Engineer: The target is the F subunit of a bacterial vacuolar-type H+-transporting two-sector ATPase. The binder is an antibody Fv with a heavy chain (HC) and a light chain (LC), each numbered sequentially from its first residue.
Target sequence: MDFYVIGDEHMVLGFGLVGIPGTIVSSGDQMLDEIKSVIEKNVKIIMVNERIADSVRDKIETMILKMDFPLVIEIPDRNGPLPDRKSLRELLKSSIGFSL
Starting binder, HC and LC: VH: DVQLQESGPSLVKPSQTLSLTCSVTGDSVTNYYWSWIRKFPGNRLEYMGYVYSSGIAIYNPSLKSRISITRDTSKNQYYLDLNSVTTEDTATYYCANYSGDYWGQGTLVTVSA VL: DIVLTQSPATLSVTPGNSVSLSCRASQSIDSSLHWYQQKSHESPRLLIKFASMLLSGIPSRFSGSGSGTDFTLSINSVETEDFGMYFCQQRSNDHSTFGGGTKLEIK

A model of the two together, with the target as the first chain:
Amino acid sequence: MDFYVIGDEHMVLGFGLVGIPGTIVSSGDQMLDEIKSVIEKNVKIIMVNERIADSVRDKIETMILKMDFPLVIEIPDRNGPLPDRKSLRELLKSSIGFSL
Amino acid sequence: DVQLQESGPSLVKPSQTLSLTCSVTGDSVTNYYWSWIRKFPGNRLEYMGYVYSSGIAIYNPSLKSRISITRDTSKNQYYLDLNSVTTEDTATYYCANYSGDYWGQGTLVTVSA
Amino acid sequence: DIVLTQSPATLSVTPGNSVSLSCRASQSIDSSLHWYQQKSHESPRLLIKFASMLLSGIPSRFSGSGSGTDFTLSINSVETEDFGMYFCQQRSNDHSTFGGGTKLEIK
Repeated sequence: MDFYVIGDEHMVLGFGLVGIPGTIVSSGDQMLDEIKSVIEKNVKIIMVNERIADSVRDKIETMILKMDFPLVIEIPDRNGPLPDRKSLRELLKSSIGFSL
Repeated sequence: DVQLQESGPSLVKPSQTLSLTCSVTGDSVTNYYWSWIRKFPGNRLEYMGYVYSSGIAIYNPSLKSRISITRDTSKNQYYLDLNSVTTEDTATYYCANYSGDYWGQGTLVTVSA
Repeated sequence: DIVLTQSPATLSVTPGNSVSLSCRASQSIDSSLHWYQQKSHESPRLLIKFASMLLSGIPSRFSGSGSGTDFTLSINSVETEDFGMYFCQQRSNDHSTFGGGTKLEIK
């Protein structure tokens, strides 16, 4: 499994349309707890909602310190998931340079 | 296949430090967050704390003044040190990953004069 | 501390019947609730993560449900290998806690 989403309902359901699993959270503290558990899923990239991550960004950095994987990338609300796979690939390429 | 094995003394005297080792095989200790959990007589489980891949540890507040969880990546091991033990620390001690997928077999530690 | 209250303390069942085990949290933990089985002389075995995510290798007769404060572990058509202790665990914050357990025993 290469990807996991932690964000609001719109983000999680949107990425769910292209087969990416996720967890809906409503606070930075819930996001932190979920990241700790998701690390053990051996995913390469965790996509987090930027708005929710804002208050806990420093703690997220501490959690992944000295790890090769996962990468945690923040997805802004205005760059949230689009309903089709082509749009998702464009978003991922523009956000992190990821080539699928 | 990740496997965990606790090792250390089965008997510790009051006021001494209880020191346990968890040996990890089948994967790198750096790929997981690691926990210590103990089971008291009477089947009550207590989460003692966990350590990040970075080596930063988070402790149960009731133990914070006397607990240390550390790791050694070159030996693929992590450790529990519990200072100033009393008979109330008598329990079966388990190492486990944070998510709880992998557990050691448990080691009974008795604190007795 | 977030207190998890498991009920009943003991549940007697004839193999083939179905059961439900309750875990109730003292405050909302969203879905950060996990279920373990522990048989005599064995280590705990994780069955369900995040209230409802069944782990690979766990029989499909096990299922979990709930969110917030009320959670249920269900076992459809209990088999003789299912008897033992069942614990819930919450990990909604940095101070994880366990429930007191439910003993599932043969009637």
Every structure and every binding effect discussed here comes from computation; none has been measured. The first variant carries HC p.Tyr33Arg, in CDR-H1. What does Tyr33 touch beforehand, and how does the replacement fare?

Analyst: The starting design has no modelled pose reliable enough to assign contacts to Tyr33. The replacement is predicted to be deleterious, by a plain margin, so the start remains the reference. Arg33 has no trustworthy pose either, so the contacts cannot explain the drop.

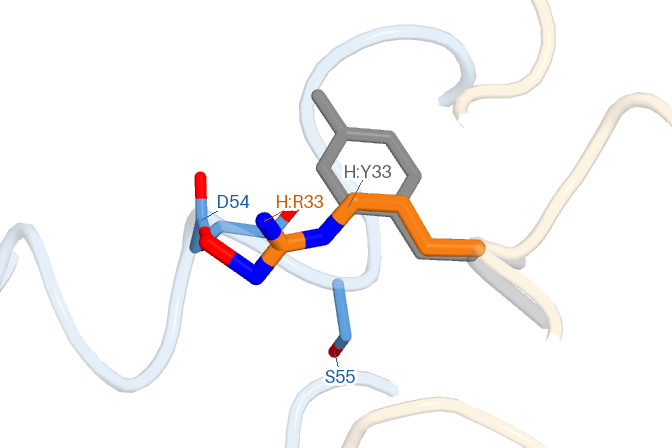
HC p.Tyr33Arg near target Asp54 and Ser55, with the old binder laid onto the new pose; the old side chain is gray, the new one orange and the target blue. Only one of the repeated predictions is pictured each time, with dashes for its possible hydrogen bonds; the description keeps to bonds found in a majority of the models.

Engineer: The second variant is HC p.Asn97Leu, in CDR-H3. It exchanges a polar side chain for a nonpolar one, again with no reliable earlier contacts. What happens?

Analyst: Computed binding goes up by a large margin, and Leu97 enters the reference. The complex now has a confident modelled pose, in which Leu97 rests against target Glu40, on a helix. Leucine's nonpolar bulk probably suits this spot better than asparagine, though one contact with an acidic residue hardly accounts for so large a gain.

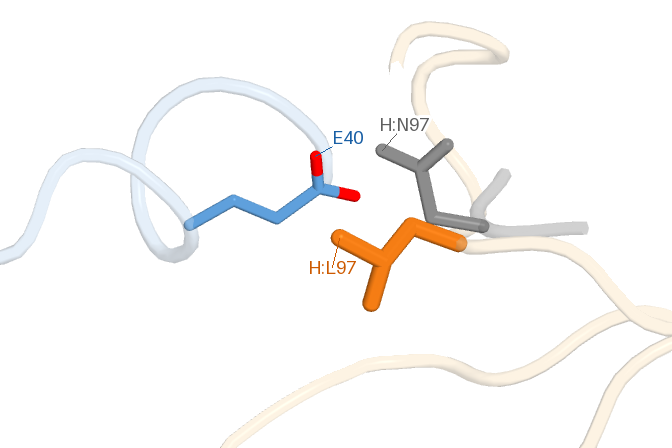
HC p.Asn97Leu beside target Glu40, with the old binder laid onto the new pose.

Engineer: Two positions along CDR-H3, HC Ser99 lies against target Ser37 and hydrogen-bonds to Glu40 through both its backbone and its side chain. The variant is HC p.Ser99Arg. Does a positive charge help beside Glu40?

Analyst: It scores far below the reference, which stays as it is. The model no longer settles on a dependable pose, so no new contacts can be listed. Arginine's charge could in principle attract Glu40, but its size is probably the problem where a small serine fits closely.

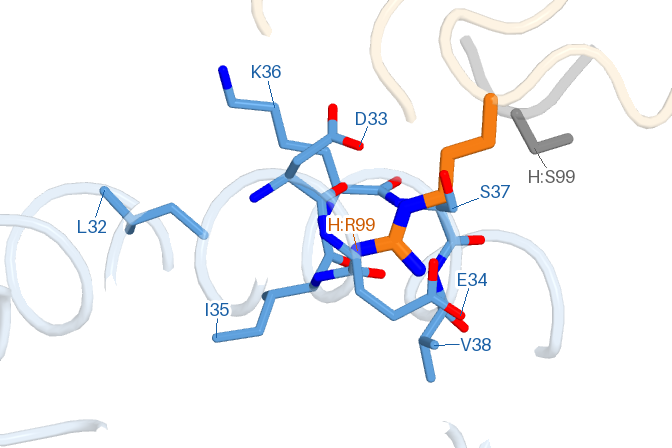
HC p.Ser99Arg near target Asp33, Ser37 and neighboring helix residues, with the variant laid onto the earlier design's pose.

Engineer: Now two replacements together: HC p.Tyr98Asp in CDR-H3 and LC p.Arg91Lys in CDR-L3. Tyr98 hydrogen-bonds to target Asp33, lies against Asp33 and Lys36, and uses its backbone to hydrogen-bond to Glu40. Arg91 forms a salt bridge with Asp33 and a hydrogen bond to Ser37. How does the pair do?

Analyst: The pair is predicted to be strongly deleterious, and the reference is unchanged. Neither new residue has contacts that can be trusted. Asp98 would bring a negative charge close to target Asp33, a likely source of repulsion, but the two effects cannot be separated here.

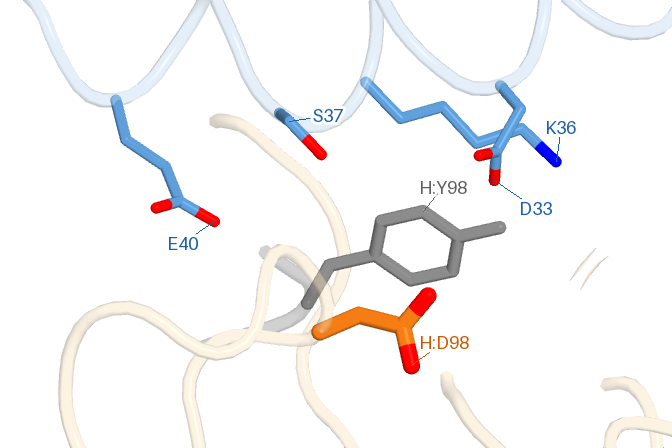
HC p.Tyr98Asp near target Asp33, Lys36, Ser37 and Glu40, with the variant laid onto the earlier design's pose.

Engineer: In CDR-L2, LC Phe50 lies across target Thr23, Gln30 and Glu34. The variant is LC p.Phe50Gln, which trades an aromatic ring for a polar chain. Is that an improvement?

Analyst: No, computed binding goes down, plainly though not drastically, and Phe50 stays. Gln50 still touches Thr23 and gains hydrogen bonds to Gln30, Asp33 and Glu34. Elsewhere, HC Tyr33, LC Asp30 and LC Ser32 also pick up hydrogen bonds, while LC Ser31 loses its bond to Gln30. The likely cost is the aromatic surface, which the added polar contacts do not seem to repay.

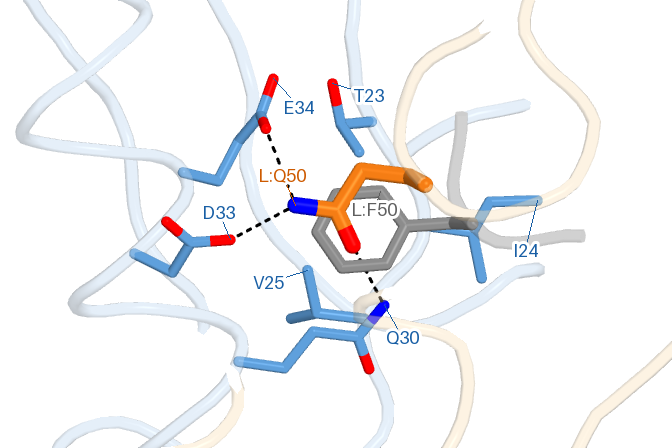
LC p.Phe50Gln near target Thr23, Gln30, Asp33 and Glu34.

Engineer: CDR-L1 comes next, with LC p.Asp30Arg and LC p.Ser31Gln in one variant. Asp30 makes only marginal contact with target Gln30, and Ser31 hydrogen-bonds to that same residue. What do the larger side chains do?

Analyst: This variant scores far below the reference, which is kept. The pose is no longer reliable, so what Arg30 and Gln31 touch is unknown. Both are bulkier than the residues they replace, and crowding near Gln30 is a reasonable inference, but either could be responsible.

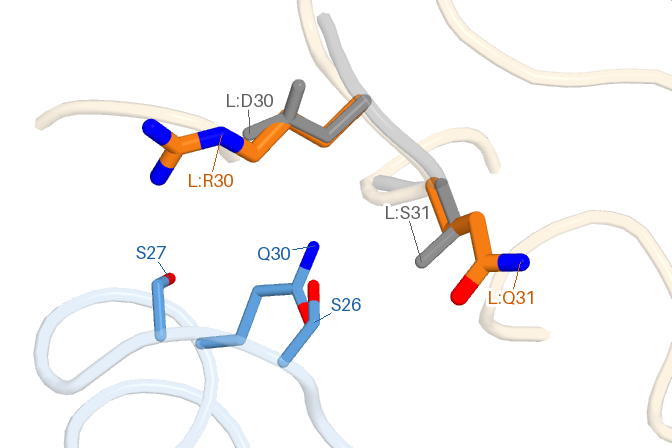
LC p.Asp30Arg and LC p.Ser31Gln near target Ser26, Ser27 and Gln30.

Engineer: The next variant joins HC p.Tyr98Leu to LC p.Phe50Trp. Tyr98 still has its contacts with Asp33, Lys36 and Glu40, and Phe50 still covers Thr23, Gln30 and Glu34. One replacement removes an aromatic ring and the other enlarges one. What is the result?

Analyst: Computed binding drops sharply, and neither replacement is carried forward. No dependable contacts remain at either position. Leucine cannot supply the side-chain hydrogen bond that Tyr98 makes to Asp33, which may contribute; the share due to Trp50 is unknown.

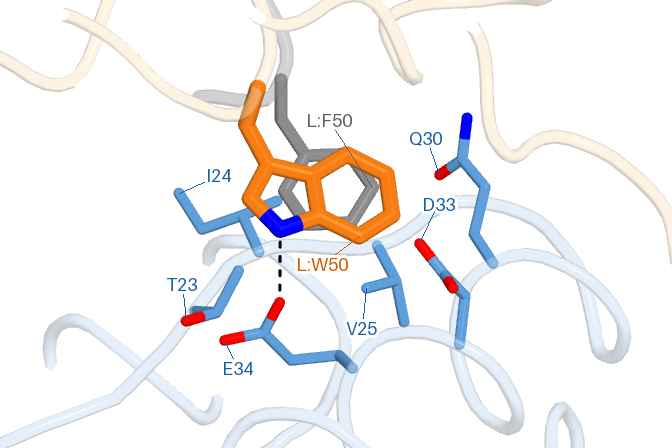
LC p.Phe50Trp near target Thr23, Gln30, Asp33 and Glu34.

Engineer: Another pair, both in HC: p.Tyr33Asp and p.Tyr98Ile. In the reference, Tyr33 lies against target Lys36, while Tyr98 bridges Asp33, Lys36 and Glu40 as before. Could Asp33 of the binder pair with Lys36?

Analyst: The charges would allow it, but the model shows no reliable pose in which it happens. The variant is predicted to be strongly deleterious, so both tyrosines stay. Both replacements remove an aromatic ring beside Lys36, a plausible shared weakness, though the loss cannot be divided between them.

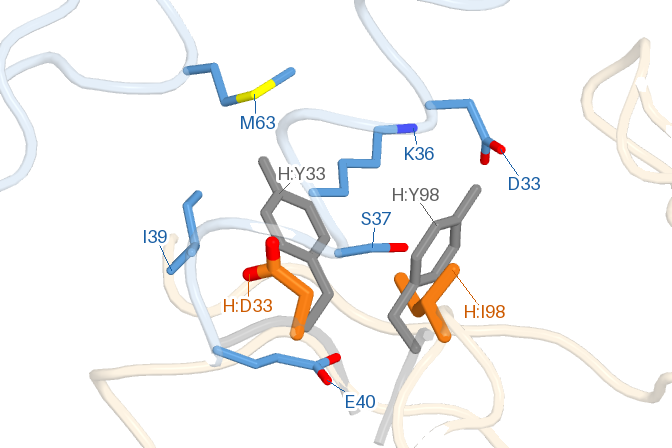
HC p.Tyr33Asp and HC p.Tyr98Ile near target Asp33, Lys36, Ile39, Glu40 and Met63, with the variant laid onto the earlier design's pose.

Engineer: HC Tyr32, in CDR-H1, touches target Ile39, Glu40 and Asn42 and hydrogen-bonds to Asn42. The variant combines HC p.Tyr32Gln with HC p.Ser99Tyr, at the serine that contacts Ser37 and Glu40. How does it rank?

Analyst: Far below the reference, which does not change. The predicted pose is again too uncertain to give contacts for Gln32 or Tyr99. Glutamine lacks the ring that can cover Ile39, and tyrosine is much larger than serine; either change could be harmful, and this variant does not say which matters more.

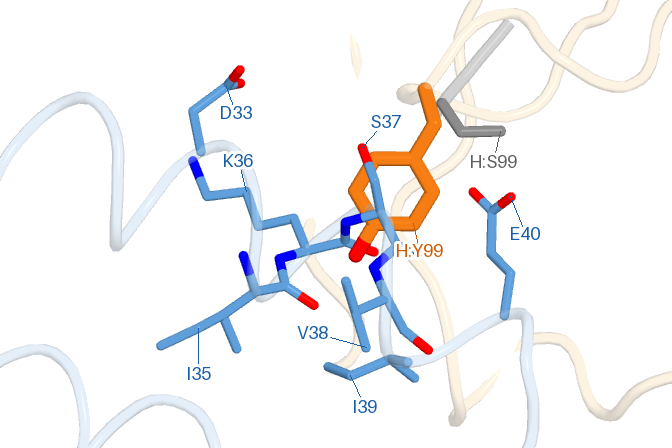
HC p.Ser99Tyr near target Asp33, Ser37, Ile39 and Glu40, with the variant laid onto the earlier design's pose.

Engineer: Here HC p.Tyr33Phe is paired with HC p.Ala57Arg. Tyr33 lies against Lys36, and Ala57, in CDR-H2, has no lasting contact with the target. What follows?

Analyst: The pair is predicted to be beneficial, by a plain margin, and both replacements join the reference. Phe33 keeps Lys36 and now also reaches Ile39, Met63 and Met67, while HC Tyr98 gains a hydrogen bond to Lys36. Arg57 still has no lasting contact. Losing the tyrosine hydroxyl probably suits the nonpolar surroundings, but the contribution of Arg57 is not isolated.

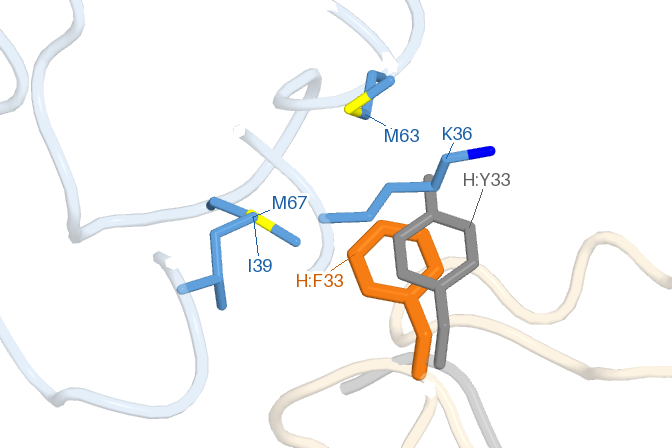
HC p.Tyr33Phe near target Lys36, Ile39, Met63 and Met67.

Engineer: With Phe33 and Arg57 in place, HC Tyr52 in CDR-H2 only grazes target Met63. The variant is HC p.Tyr52Val. Does it matter?

Analyst: Yes, it is strongly deleterious by prediction, and Tyr52 is retained. Val52 has no lasting contact with the target. HC Ser53 now touches Met67, but Tyr98 loses its hydrogen bond to Lys36. Valine is probably too small to cover Met63, although such a slight original contact does not fully explain the size of the drop.

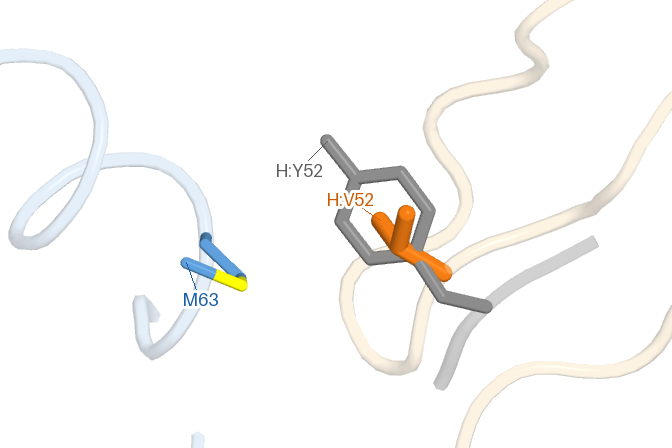
HC p.Tyr52Val near target Met63.

Engineer: HC p.Ser99Tyr returns, this time alone. Ser99 still touches Ser37 and hydrogen-bonds to Glu40 through backbone and side chain. What does the single replacement show?

Analyst: It scores far below the reference even by itself, so Ser99 stays. Tyr99 touches Asp33 and Ser37 and keeps the backbone hydrogen bond to Glu40, but the side-chain bond is gone. HC Asp101 gains a salt bridge with Lys41, and Ser53 reaches Met67. Against that, Tyr98 and LC Asp94 lose their links to Lys36, and LC Arg91 its bond to Ser37. The larger side chain probably disturbs its neighbors.

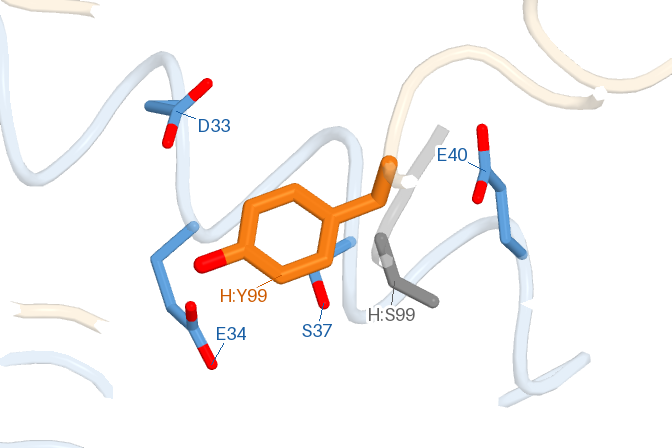
HC p.Ser99Tyr near target Asp33, Glu34, Ser37 and Glu40.

Engineer: On the light chain, LC p.Asp30Gly comes with LC p.Arg91His. Asp30 has only a marginal contact with Gln30; Arg91 has its salt bridge to Asp33 and hydrogen bond to Ser37. Can histidine stand in for arginine?

Analyst: Not on this evidence: computed binding goes down by a plain margin, and the reference holds. His91 still touches Asp33, but the salt bridge and the bond to Ser37 disappear, and Gly30 makes no lasting contact. LC His34 gains a hydrogen bond to Asp33, whereas HC Tyr98 loses its bond to Lys36 and LC Met53 its contact with Thr23. Histidine is usually less charged than arginine, which may weaken the pairing with Asp33, though Gly30 could also contribute.

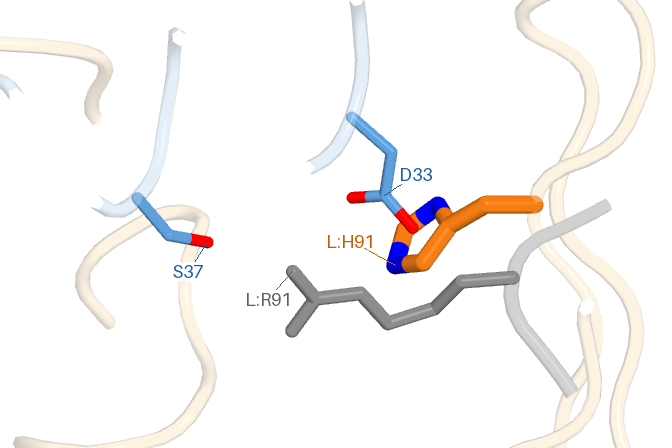
LC p.Arg91His near target Asp33 and Ser37.

Engineer: The same position is then changed alone, to LC p.Arg91Asp. This reverses the charge that faces target Asp33 while the rest of the reference is untouched. What is the effect?

Analyst: It is predicted to be strongly deleterious, and Arg91 remains. No reliable pose survives to show what Asp91 would touch. Two negative side chains facing each other should repel, which is the simplest explanation.

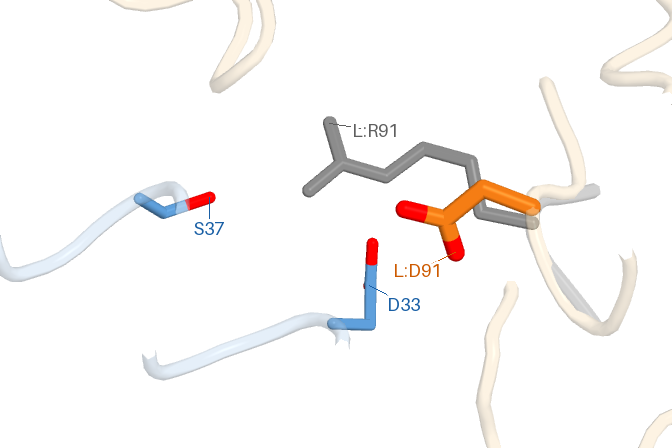
LC p.Arg91Asp near target Asp33 and Ser37, with the variant laid onto the earlier design's pose.

Engineer: The next pair is HC p.Tyr52Phe with LC p.Met53Gln. Tyr52 grazes Met63, and Met53, in CDR-L2, touches Thr23 on a target strand. What changes?

Analyst: The variant scores above the reference by a plain margin, and both replacements are adopted. Phe52 now makes firm contact with Met63. Gln53 touches Ile24 and hydrogen-bonds to its backbone. LC Lys49 gains hydrogen bonds to Tyr4 and Thr23, and HC Asn31 reaches Met67, while Tyr98 and LC Asp94 lose their links to Lys36. A nonpolar ring against methionine and a polar chain at an exposed strand backbone both make sense, but their shares are not separated.

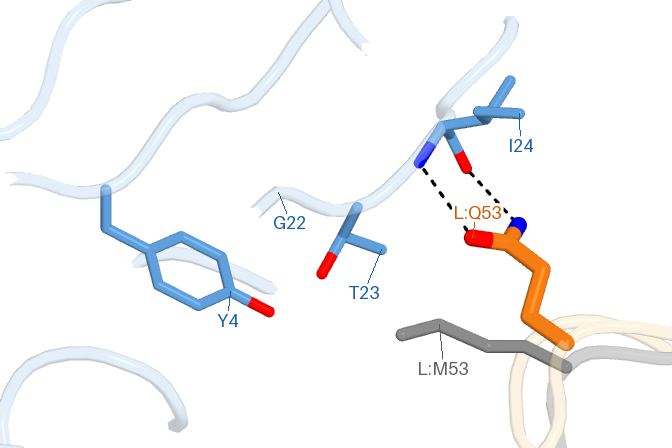
LC p.Met53Gln near target Tyr4, Gly22, Thr23 and Ile24.

Engineer: HC p.Tyr98Asp is tried again in the new reference, now with LC p.Ser31Tyr. Tyr98 keeps its contacts with Asp33 and Lys36 and its backbone bond to Glu40, and Ser31 hydrogen-bonds to Gln30. Is aspartate tolerated here?

Analyst: Computed binding falls by a large margin, and both original residues are kept. Neither Asp98 nor Tyr31 has dependable contacts. Repulsion between Asp98 and target Asp33 is again a plausible cause, with the bulk of Tyr31 a possible second one.

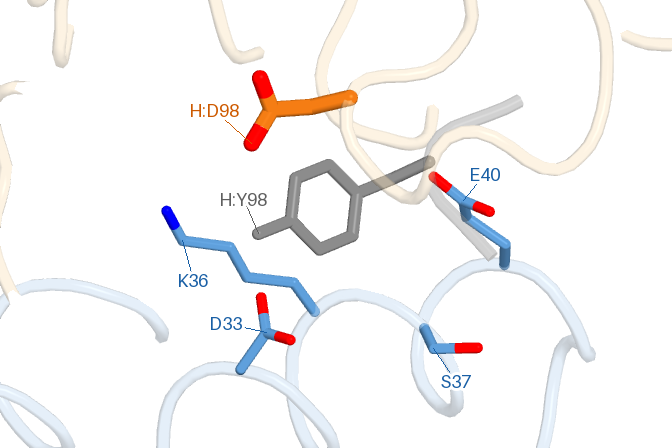
HC p.Tyr98Asp near target Asp33, Lys36, Ser37 and Glu40.

Engineer: And HC p.Tyr50Asn with LC p.Ser32Lys? Tyr50, in CDR-H2, hydrogen-bonds to Lys36, while Ser32, in CDR-L1, has only a slight contact with Gln30.

Analyst: The pair is predicted to be strongly deleterious, and the reference stands. No trustworthy contacts are left at either site. Asparagine is shorter than tyrosine and may not reach Lys36, but Lys32 could equally be at fault.

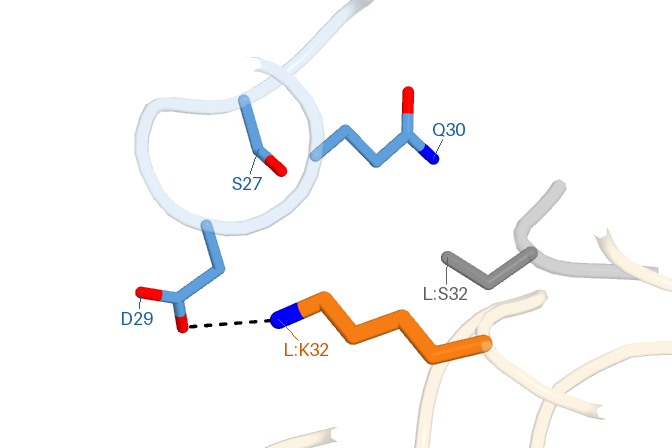
LC p.Ser32Lys near target Ser27, Asp29 and Gln30.

Engineer: Which design is best overall, and what separates it from the start?

Analyst: It is the variant that adopted Phe52 and Gln53. It carries HC p.Tyr33Phe, p.Tyr52Phe, p.Ala57Arg and p.Asn97Leu with LC p.Met53Gln, and is predicted to bind far better than the start.
Best design, HC and LC: VH: DVQLQESGPSLVKPSQTLSLTCSVTGDSVTNYFWSWIRKFPGNRLEYMGYVFSSGIRIYNPSLKSRISITRDTSKNQYYLDLNSVTTEDTATYYCALYSGDYWGQGTLVTVSA VL: DIVLTQSPATLSVTPGNSVSLSCRASQSIDSSLHWYQQKSHESPRLLIKFASQLLSGIPSRFSGSGSGTDFTLSINSVETEDFGMYFCQQRSNDHSTFGGGTKLEIK

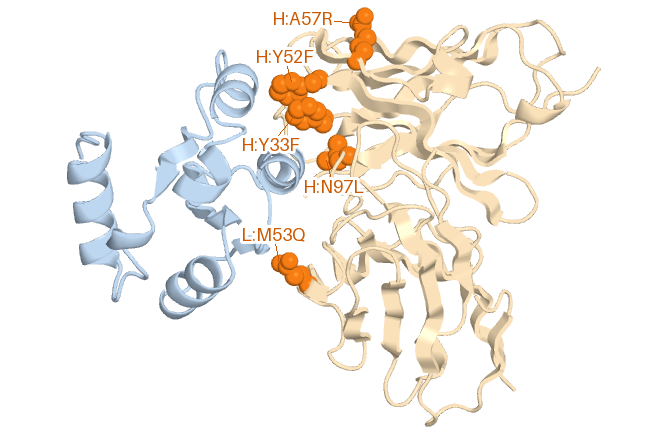
The whole final complex, with the target pale blue, the binder pale orange and the side chains that differ from the start shown as orange spheres.

Engineer: What does this target want from a binder?

Analyst: The predictions favor a heavy chain that offers nonpolar and aromatic side chains to the target's helices. Leu97 has the clearest support, since it was changed alone. Phe33 against Lys36, Ile39 and Met63, and Phe52 against Met63, look favorable, but each arrived with a partner. At position 52, valine alone is costly.

HC Ser99 is best left small: arginine and tyrosine each fail alone. HC Tyr98 is best left as tyrosine, touching Asp33 and Lys36; aspartate, leucine and isoleucine all accompany large predicted losses, though always alongside another replacement. Tyr32 and Tyr50 also look worth keeping, on similarly shared evidence.

On the light chain, position 91 calls for arginine opposite target Asp33. Aspartate there is clearly unfavorable, while the lysine and histidine results are confounded. Position 50 favors phenylalanine over glutamine; tryptophan is unresolved. Gln53 suits the strand backbone at Ile24, with its credit shared. Lys49, which pairs with Glu34, is never varied, so its importance is untested.

What to avoid, then, is negative charge facing Asp33, bulk at HC Ser99 and, more tentatively, larger side chains at LC Ser31 beside Gln30.